The target is a DUF2726 domain-containing protein from Gammaproteobacteria, and the binder is a 63-residue miniprotein. Every structure and binding effect described here was computed, and none was measured in a laboratory.

Target sequence: PFFSPAERELLEMLQRTVGEQYLILPKVSVADVVEVTAIPRRAYWYQATNRIAAARFDFVLCDKNDLTPICVVNLDEPETDQDFIDQLCETVGLPQVNLTPAAARSYTDVREAIESALRP

Starting binder sequence: MESLKEKMARVRRAQEEAEARSSKIAFVFDEEIVEEVEDEGELSEEDRELYRRQKRLYNLLNN

Co-folded model of the target and the binder:
């Protein structure tokens, strides 16, 4: 199926908690959101480009008016390269929330995590 | 030849240009900043933050 049960539950919870404030886009390529440019273009630029091209965000919250990415929300699952995504988001200053499936089932946990990630 | 402060000014300018040009969240990586151990103590707070981000990406790509 297109969404796993955990992904469906998180999508529904995101709609309940922040769907009036943001557009929720699932399964977004990291390369569509983030661009790394290197000076000079050596081995590190190619490594970054390849890893970014291979990575996806589970969900991206976008501003409803200008449709720009505001925050990323990922399920914390063992098969995901979370460390790369975590470090990239921190490097580029993109707010990020990582939720276990258990936390994703909690309205309070989801809302508080998003509010915390967006707080200056 | 080029001081760390001058390298930071160059990368900051490139970063601002990339942000103005790109529809994406742009990050400019300058390999020359991170290849050598340098003393960040003389940097402004803004430059220190950018330097740390450069180092973070470098470390990520080396692992």
């Amino acid at each position: 199926p297109f969404f796993s049960p955990a992904e469906r539950e998180l999508l529904e919870m995101l709609q309940r908690t922040v769907g009036e404030q943001y557009l929720i886009l699932p399964k977004v390529s990291v390369a569509d959101v983030v661009e790394v440019t290197a000076i000079p273009r050596r081995a590190y630029w190619y490594q970054a480009t390849n890893r970014i091209a291979a990575a996806r965000f589970d969900f991206v919250l976008c501003d409803k008016n200008d449709l720009t990415p505001i925050c990323v929300v990922n399920l914390d699952e063992p098969e995901t390269d979370q460390d790369f995504i975590d470090q990239l988001c921190e490097t580029v200053g993109l707010p990020q929330v990582n939720l276990t499936p258990a936390a994703a089932r909690s309205y309070t946990d989801v809302r508080e995590a998003i509010e915390s990630a967006l707080r200056p | 030849m080029e001081s760390l402060k001058e390298k930071m000014a160059r990368v900051r300018r490139a970063q601002e240009e990339a942000e103005a040009r790109s529809s994406k969240i742009a990050f400019v990586f300058d390999e020359e900043i991170v290849e050598e151990v340098e003393d960040e103590g003389e940097l402004s707070e803004e430059d220190r933050e950018l330097y740390r981000r450069q180092k973070r990406l470098y470390n990520l790509l080396n692992n």

### Trial 1: A14I, V28I, R53M, N62F

Four mutations were made together: A14I on the binder's first helix, V28I on its strand, and R53M and N62F on its third helix. Together they were predicted to be severely harmful, so the starting design remained the reference. In that design, V28 packed on the target's I39, with A14 just within reach of the same residue. R53 lay against T91, and N62 hydrogen-bonded to Y44. The model found no dependable placement for the variant, so its contacts cannot explain the drop or say which mutation caused it.

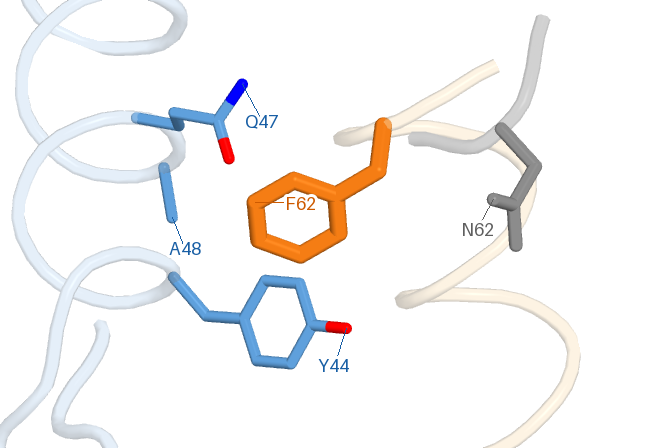
N62F on the binder, with the target's Y44, Q47 and A48; the old side chain is gray, the new one orange and the target's residues blue. Here and below, any dashes link polar atoms that lie close in one sampled model; a bond that most other predictions lack is treated as absent in the text.

### Trial 2: L57M

This single mutation sat on the third helix, facing the target's V36 and T91. L57M was predicted to be helpful, and it was carried forward into the reference. The leucine had made only slight contact with V36 and T91, whereas the methionine packed on both. Nearby, the binder's L60 gained packing on L88 but lost a backbone hydrogen bond to R51. A likely reason for the gain is that methionine's longer, unbranched side chain reaches this nonpolar patch better.

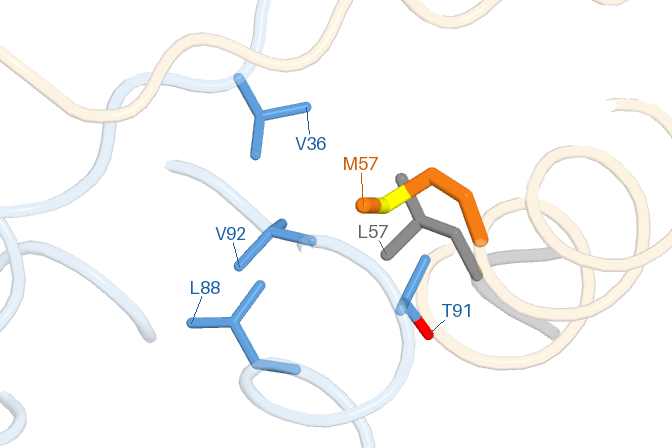
L57M on the binder, with the target's V36, L88, T91 and V92.

### Trial 3: R10K, E16A, I25V, N62F

R10K and E16A changed the first helix, I25V the strand, and N62F the end of the third helix. The combination ranked better than the reference in silico, and all four mutations were kept. K10 now brushed the target's I39, while residue 16 touched nothing before or after. V25 kept its strand pairing with V33 and E35, and traded packing on L94 for packing on V34. The clearest change was at 62, where an asparagine without steady contact became a phenylalanine packed on Y44 and A48. Elsewhere, the binder's E32 gained a salt bridge with R42. An aromatic ring plausibly suits a spot beside a tyrosine, but the four effects cannot be separated, and N62F had also been part of the failed set in trial 1.

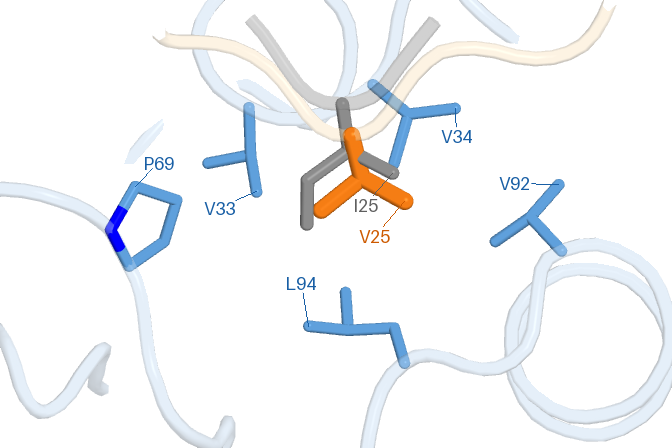
I25V on the binder, with the target's V33, V34, P69, V92 and L94.

### Trial 4: N59D

N59D placed a negative charge on the third helix. Computed binding was essentially unchanged, and the reference stayed as it was. Neither the asparagine nor the aspartate made steady contact with the target, which probably explains why the swap mattered so little.

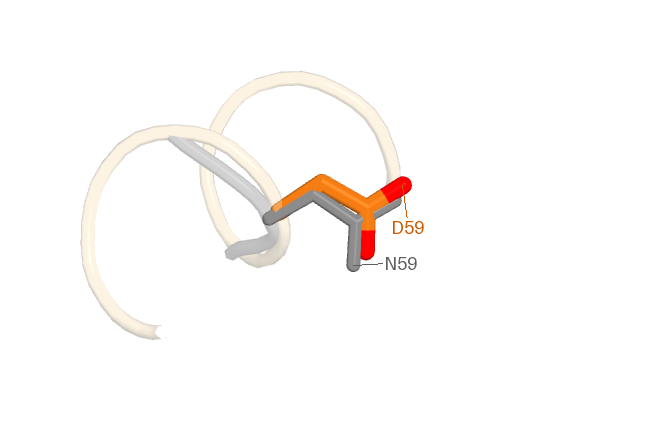
N59D on the binder, where no target residue is close enough to be drawn.

### Trial 5: F27E, F29L, E31Y, L61H

Two strand phenylalanines were changed by F27E and F29L, along with E31Y at the start of the second helix and L61H on the third. The set was predicted to destabilize the complex badly, and none of it was kept. In the reference, F27 packed on the target's V36, T91 and V92, F29 on W45, and L61 on W45, A48 and I52. E31 held R42 through a salt bridge and hydrogen-bonded to Y44. The variant had no trustworthy pose, but putting a charged glutamate where F27 met nonpolar residues may well have contributed.

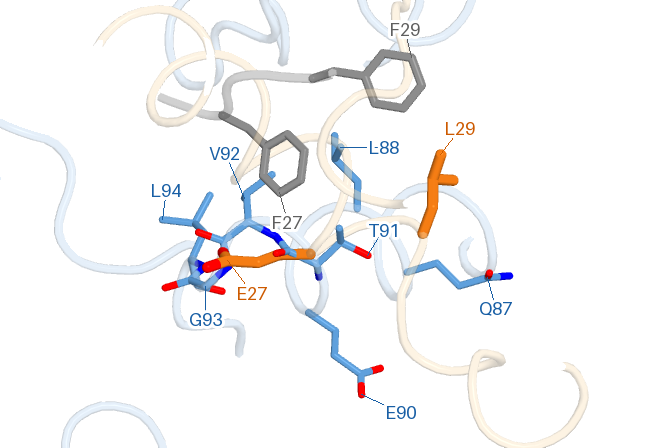
F29L and F27E, laid onto the earlier design's pose, with the target's Q87, L88, E90, T91, V92, G93 and L94.

### Trial 6: A26V

A26V enlarged a small strand residue that grazed the target's E35. On its own it was predicted to be harmless, neither raising nor lowering computed binding noticeably, and the reference did not change. The valine made the same slight contact as the alanine. The extra nonpolar bulk apparently found nothing new to pack against.

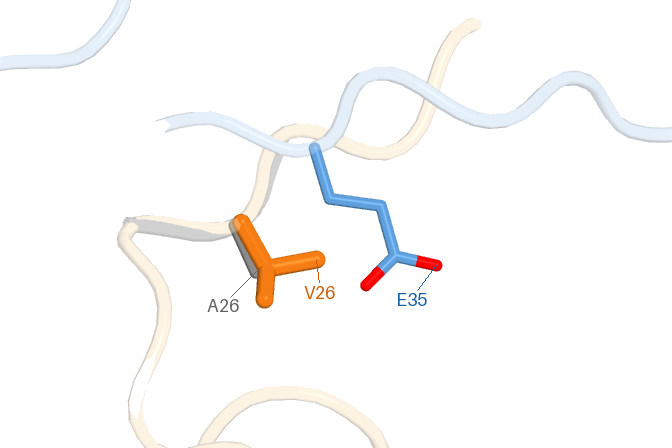
A26V on the binder, with the target's E35.

### Trial 7: V28K, F29V, E31A, R56K

V28K and F29V altered neighboring strand positions, E31A the second helix, and R56K the third. This group underperformed the reference in silico, and the reference was retained. Some contacts improved: K28 still packed on the target's I39 and added a hydrogen bond to T37, and K56 formed a salt bridge with E90. V29 kept both its strand pairing and its packing on W45. The visible loss was at 31, where alanine gave up the salt bridge with R42 and the hydrogen bond to Y44. Alanine has no charge or polar group to replace them, a plausible reason for the decline, though not an isolated one.

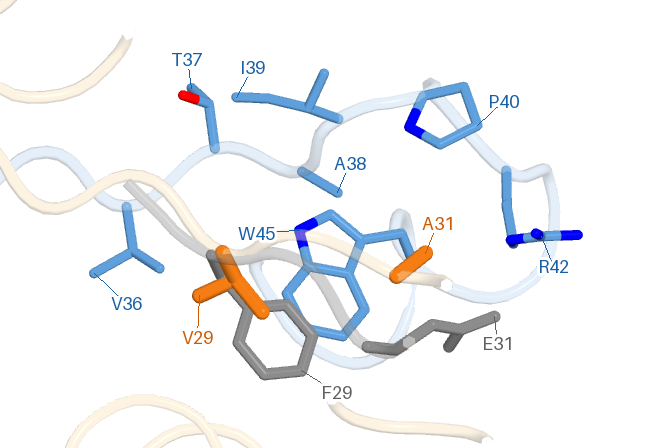
F29V and E31A on the binder, with the target's V36, T37, A38, I39, P40, R42 and W45.

### Trial 8: V28L

V28L tested one strand position by itself, opposite the target's I39. Computed binding went down, and V28 stayed. Leucine still packed on I39, so the direct contact does not account for the result. Further away, the binder's E32 lost its salt bridge with R42, and R53 lost its hydrogen bond to the backbone of T91, although a few other contacts appeared. The larger side chain may have shifted the fit slightly.

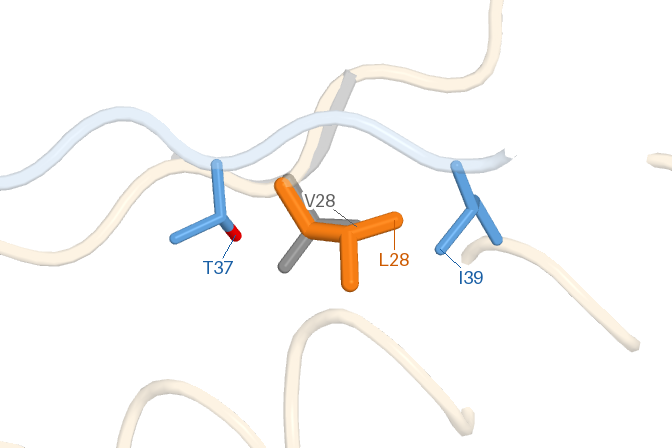
V28L on the binder, with the target's T37 and I39.

### Trial 9: F29L, D30N, E31P, G41N

These mutations ran from the end of the strand into the second helix (F29L, D30N, E31P), with G41N in a distant loop. The group ranked about level with the reference, which was left alone. L29 kept its strand pairing but lost packing on the target's W45, and P31 lost both the salt bridge with R42 and the hydrogen bond to Y44. In return, N30 still packed on I39 and gained a hydrogen bond to its backbone. N41 touched nothing. The new polar contact may have offset some of the losses, but the set does not show how much each change contributed.

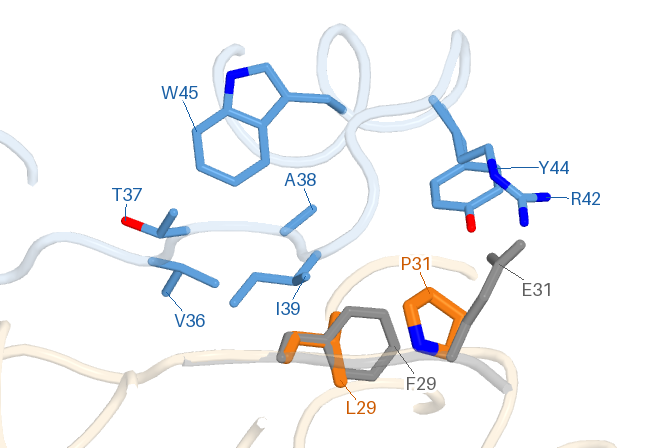
F29L and E31P on the binder, with the target's V36, T37, A38, I39, R42, Y44 and W45.

### Trial 10: K24Y, F29I, E31D, F62Y

K24Y changed the loop before the strand, F29I the strand, E31D the second helix and F62Y the third. Predicted binding fell sharply, and the reference held. Y24 gained a hydrogen bond to the target's E35 and packing on P69, but lost K24's hydrogen bond to the backbone of A31 and its packing on D32. I29 exchanged W45 for A38. D31 kept the salt bridge with R42 but not the hydrogen bond to Y44, and Y62 no longer packed on Y44. The shorter aspartate may reach less far, but the blame cannot be assigned to one mutation.

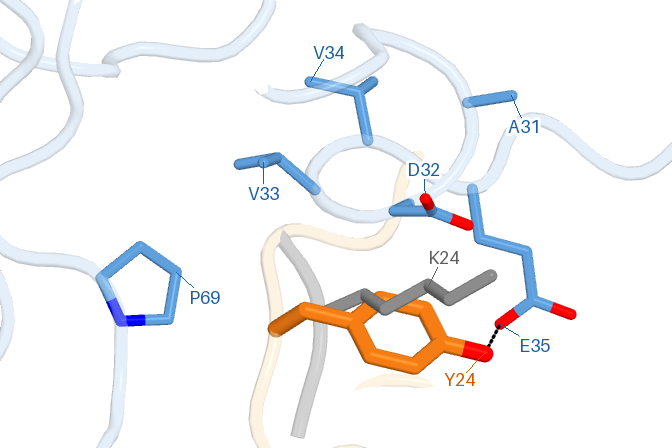
K24Y on the binder, with the target's A31, D32, V33, V34, E35 and P69.

### Trial 11: F27R, M57A, L61A, F62Y

F27R changed the middle of the strand, while M57A, L61A and F62Y changed the third helix. Together they were predicted to be strongly harmful, and the reference kept all four original residues. F27 and M57 had shared the target's V36 and T91, while L61 and F62 had covered the area around W45, Y44 and A48. No reliable pose emerged for the variant. A charge at 27 and two small alanines plausibly removed much of the nonpolar contact.

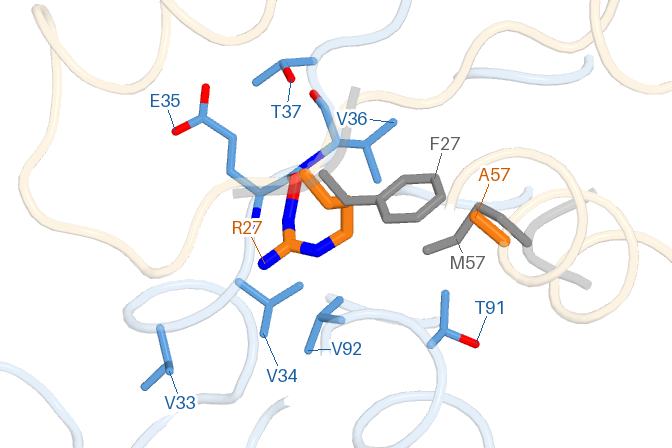
F27R and M57A on the binder, with the target's V33, V34, E35, V36, T37, T91 and V92.

### Trial 12: K24A, V25D, V28L, F62V

K24A and V25D fell near the beginning of the strand, V28L further along it, and F62V on the third helix. The combination ranked far worse, so nothing was carried forward. K24 had hydrogen-bonded to the backbone of the target's A31, and V25 had packed on V34 and V92 while pairing with V33 and E35. The variant's pose was too uncertain to interpret. One plausible problem is V25D, which put a negative charge beside nonpolar valines and close to the target's E35.

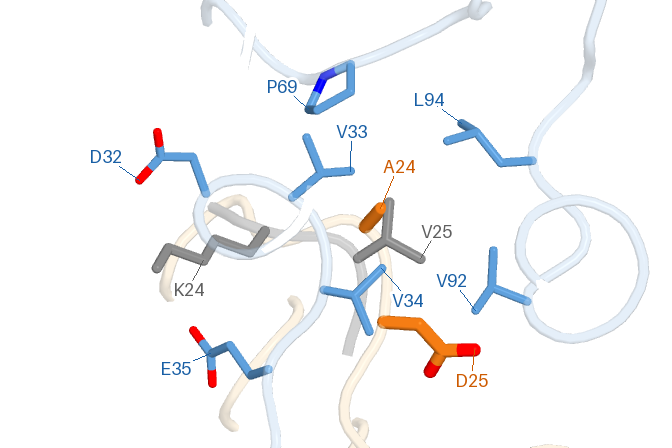
V25D and K24A on the binder, with the target's D32, V33, V34, E35, P69, V92 and L94.

### Trial 13: A14E, K24N, F29S, F62L

A14E altered the first helix, K24N the loop before the strand, F29S the strand and F62L the third helix. Computed binding dropped steeply, and the reference stood. The mutations replaced a slight touch on the target's I39, K24's contacts with A31, D32, V33 and E35, F29's packing on W45, and F62's packing on Y44 and A48. With no believable pose, the new contacts are unknown. Serine is small and polar, so it would be expected to fill F29's place poorly.

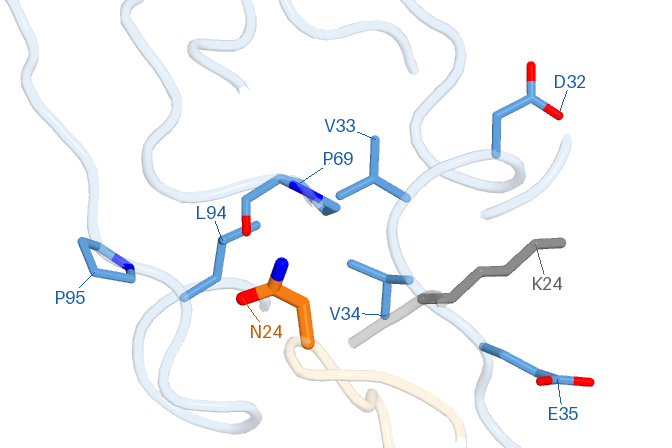
K24N, laid onto the earlier design's pose, with the target's D32, V33, V34, E35, P69, L94 and P95.

### Trial 14: F27M, F29M, E31D, L60V

F27M and F29M replaced both strand phenylalanines, E31D shortened an acidic residue, and L60V trimmed the third helix. The set was predicted to destabilize the complex strongly, leaving the reference in place. L60 had packed on the target's F84, Q87 and L88, a separate patch from those under F27 and F29. Again the model offered no pose firm enough to read. All four replacements kept the general character of the originals, so the loss of two aromatic rings is only a possible cause.

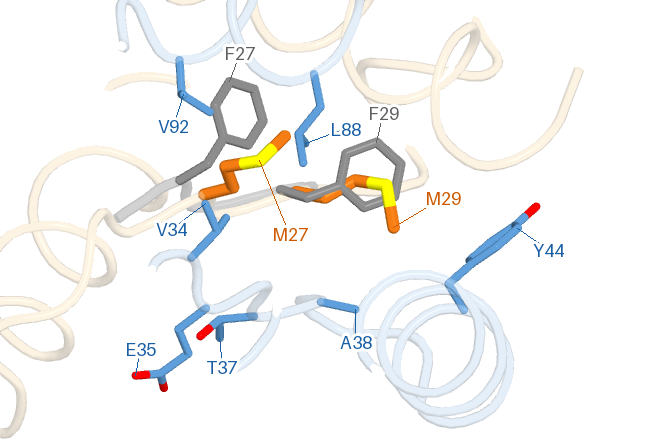
F27M and F29M on the binder, with the target's V34, E35, T37, A38, Y44, L88 and V92.

### Trial 15: K10R, A26V, D30N, G41N

K10R returned the first helix to its original arginine, A26V revisited the strand, and D30N and G41N changed two loops. The group outperformed the reference in silico, and all four were carried forward. R10 packed on the target's I39, where K10 had only brushed it. N30 kept its packing on I39 and added a hydrogen bond to that residue's backbone. V26 still only grazed E35, and N41 remained free of contact. Since A26V alone had made no difference, the gain more likely involves the contacts around I39, though the set does not separate them.

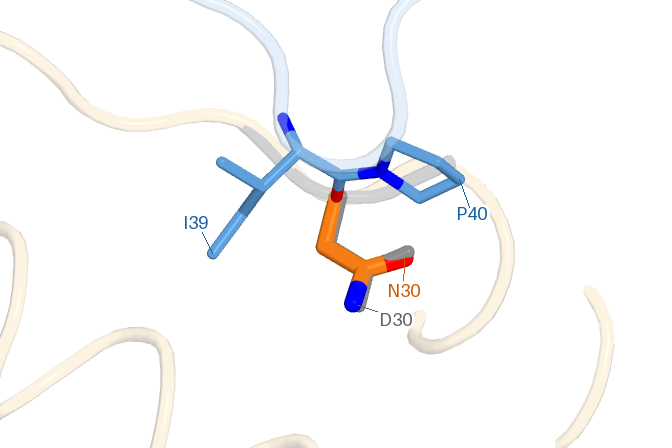
D30N on the binder, with the target's I39 and P40.

### Trial 16: V25F, V26K, E31M, L60H

V25F and V26K enlarged two strand residues, E31M removed a charge from the second helix, and L60H put a polar ring on the third. Predicted binding was far weaker, and the reference was unchanged. Several contacts were actually gained: F25 reached the target's G93, L94 and P95, K26 formed a salt bridge with E35, and H60 hydrogen-bonded to Q87 and T91. Against that, M31 lost the salt bridge with R42, and H60 lost packing on F84 and L88. Polar histidine may suit that nonpolar patch poorly, but the trial cannot single it out.

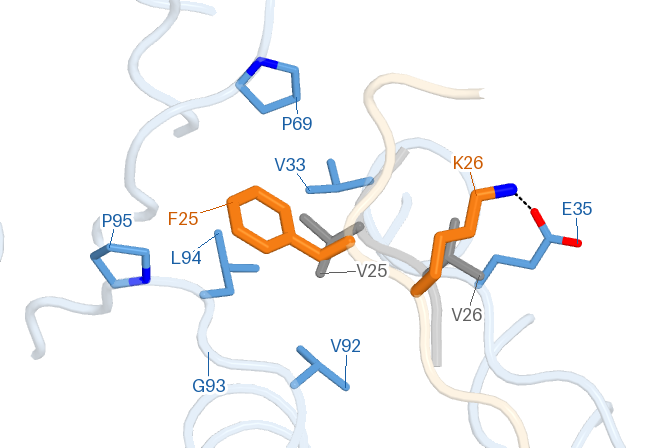
V25F and V26K on the binder, with the target's V33, E35, P69, V92, G93, L94 and P95.

### Trial 17: F27N

F27N tested the central strand phenylalanine alone. It was predicted to be severely harmful, and F27 stayed in the reference. N27 preserved the backbone pairing with the target's E35 and T37 but lost all packing on V36, T91 and V92. Small, polar asparagine probably cannot replace a large nonpolar ring here, and strand pairing alone did not compensate.

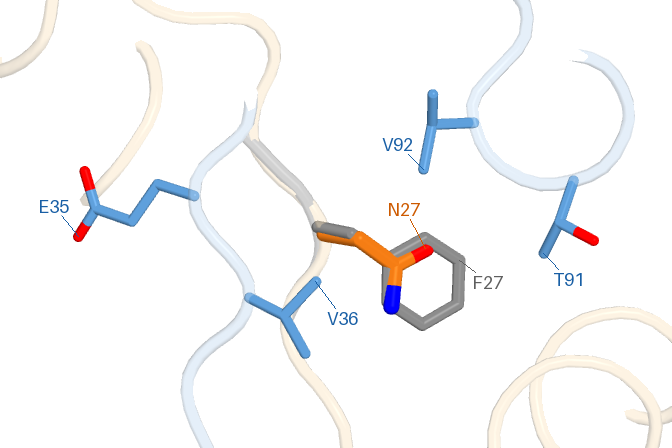
F27N on the binder, with the target's E35, V36, T91 and V92.

### Trial 18: L60Y

L60Y put a larger, partly polar ring on the third helix. This one mutation ranked far worse than the reference, and L60 was retained. Y60 still packed on the target's F84 and Q87 and gained a backbone hydrogen bond to R51, but it lost L88. Elsewhere, N30's hydrogen bond to I39 and E31's salt bridge with R42 disappeared. The tyrosine may simply be too bulky for a spot that leucine filled.

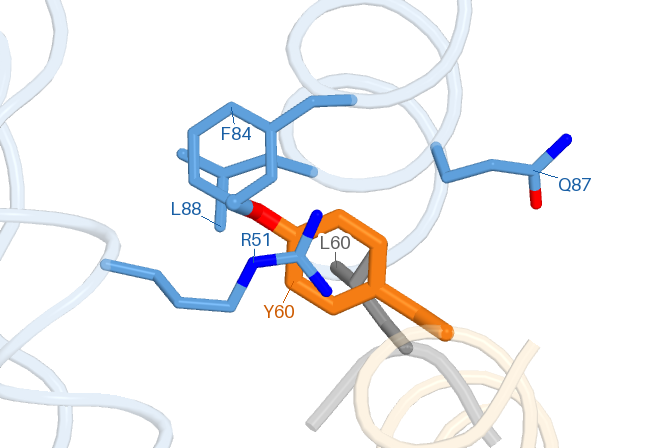
L60Y on the binder, with the target's R51, F84, Q87 and L88.

### The final design

The best design overall was the one from trial 15. It differs from the start by E16A, I25V, A26V, D30N, G41N, L57M and N62F, and its computed binding is far stronger.

Final binder sequence: MESLKEKMARVRRAQAEAEARSSKVVFVFNEEIVEEVEDENELSEEDRELYRRQKRMYNLLFN

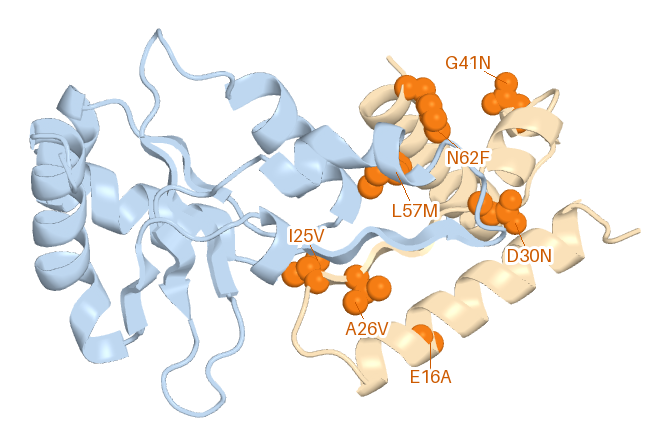
The whole final complex, with the target in pale blue, the binder in pale orange and the side chains that differ from the start as orange spheres.

### What this target wants from a binder

The predictions favor a binder strand that pairs with the target's edge from V33 to I39 and carries nonpolar side chains. Position 27 has the clearest demand: a phenylalanine over V36, T91 and V92. Asparagine failed there alone, and glutamate, arginine and methionine all appeared in failing groups.

On the third helix, position 60 favors leucine against F84, Q87 and L88. Tyrosine alone was strongly unfavorable, and histidine and valine fared badly in company. Position 57 favors methionine over leucine, facing V36 and T91. Position 62 seems to suit phenylalanine beside Y44 and A48, though that evidence comes only from grouped mutations.

Valine is the safer choice at 28, since leucine alone was worse. Valine at 25 and lysine at 24 also look worth keeping, with less certainty. Around I39, an arginine at 10 and an asparagine at 30 came with a gain, but never in isolation. An acidic residue at 31 can hold R42, yet a group with proline there ranked level, so that salt bridge may not be essential.

Above all, the predictions advise against placing charged or small polar side chains where the strand and third helix meet nonpolar surface. They also warn that extra contacts do not guarantee a better design: trial 16 gained several and still ranked far worse. Positions that barely meet the target, such as 26 and 59, tolerated the single changes tried, A26V and N59D.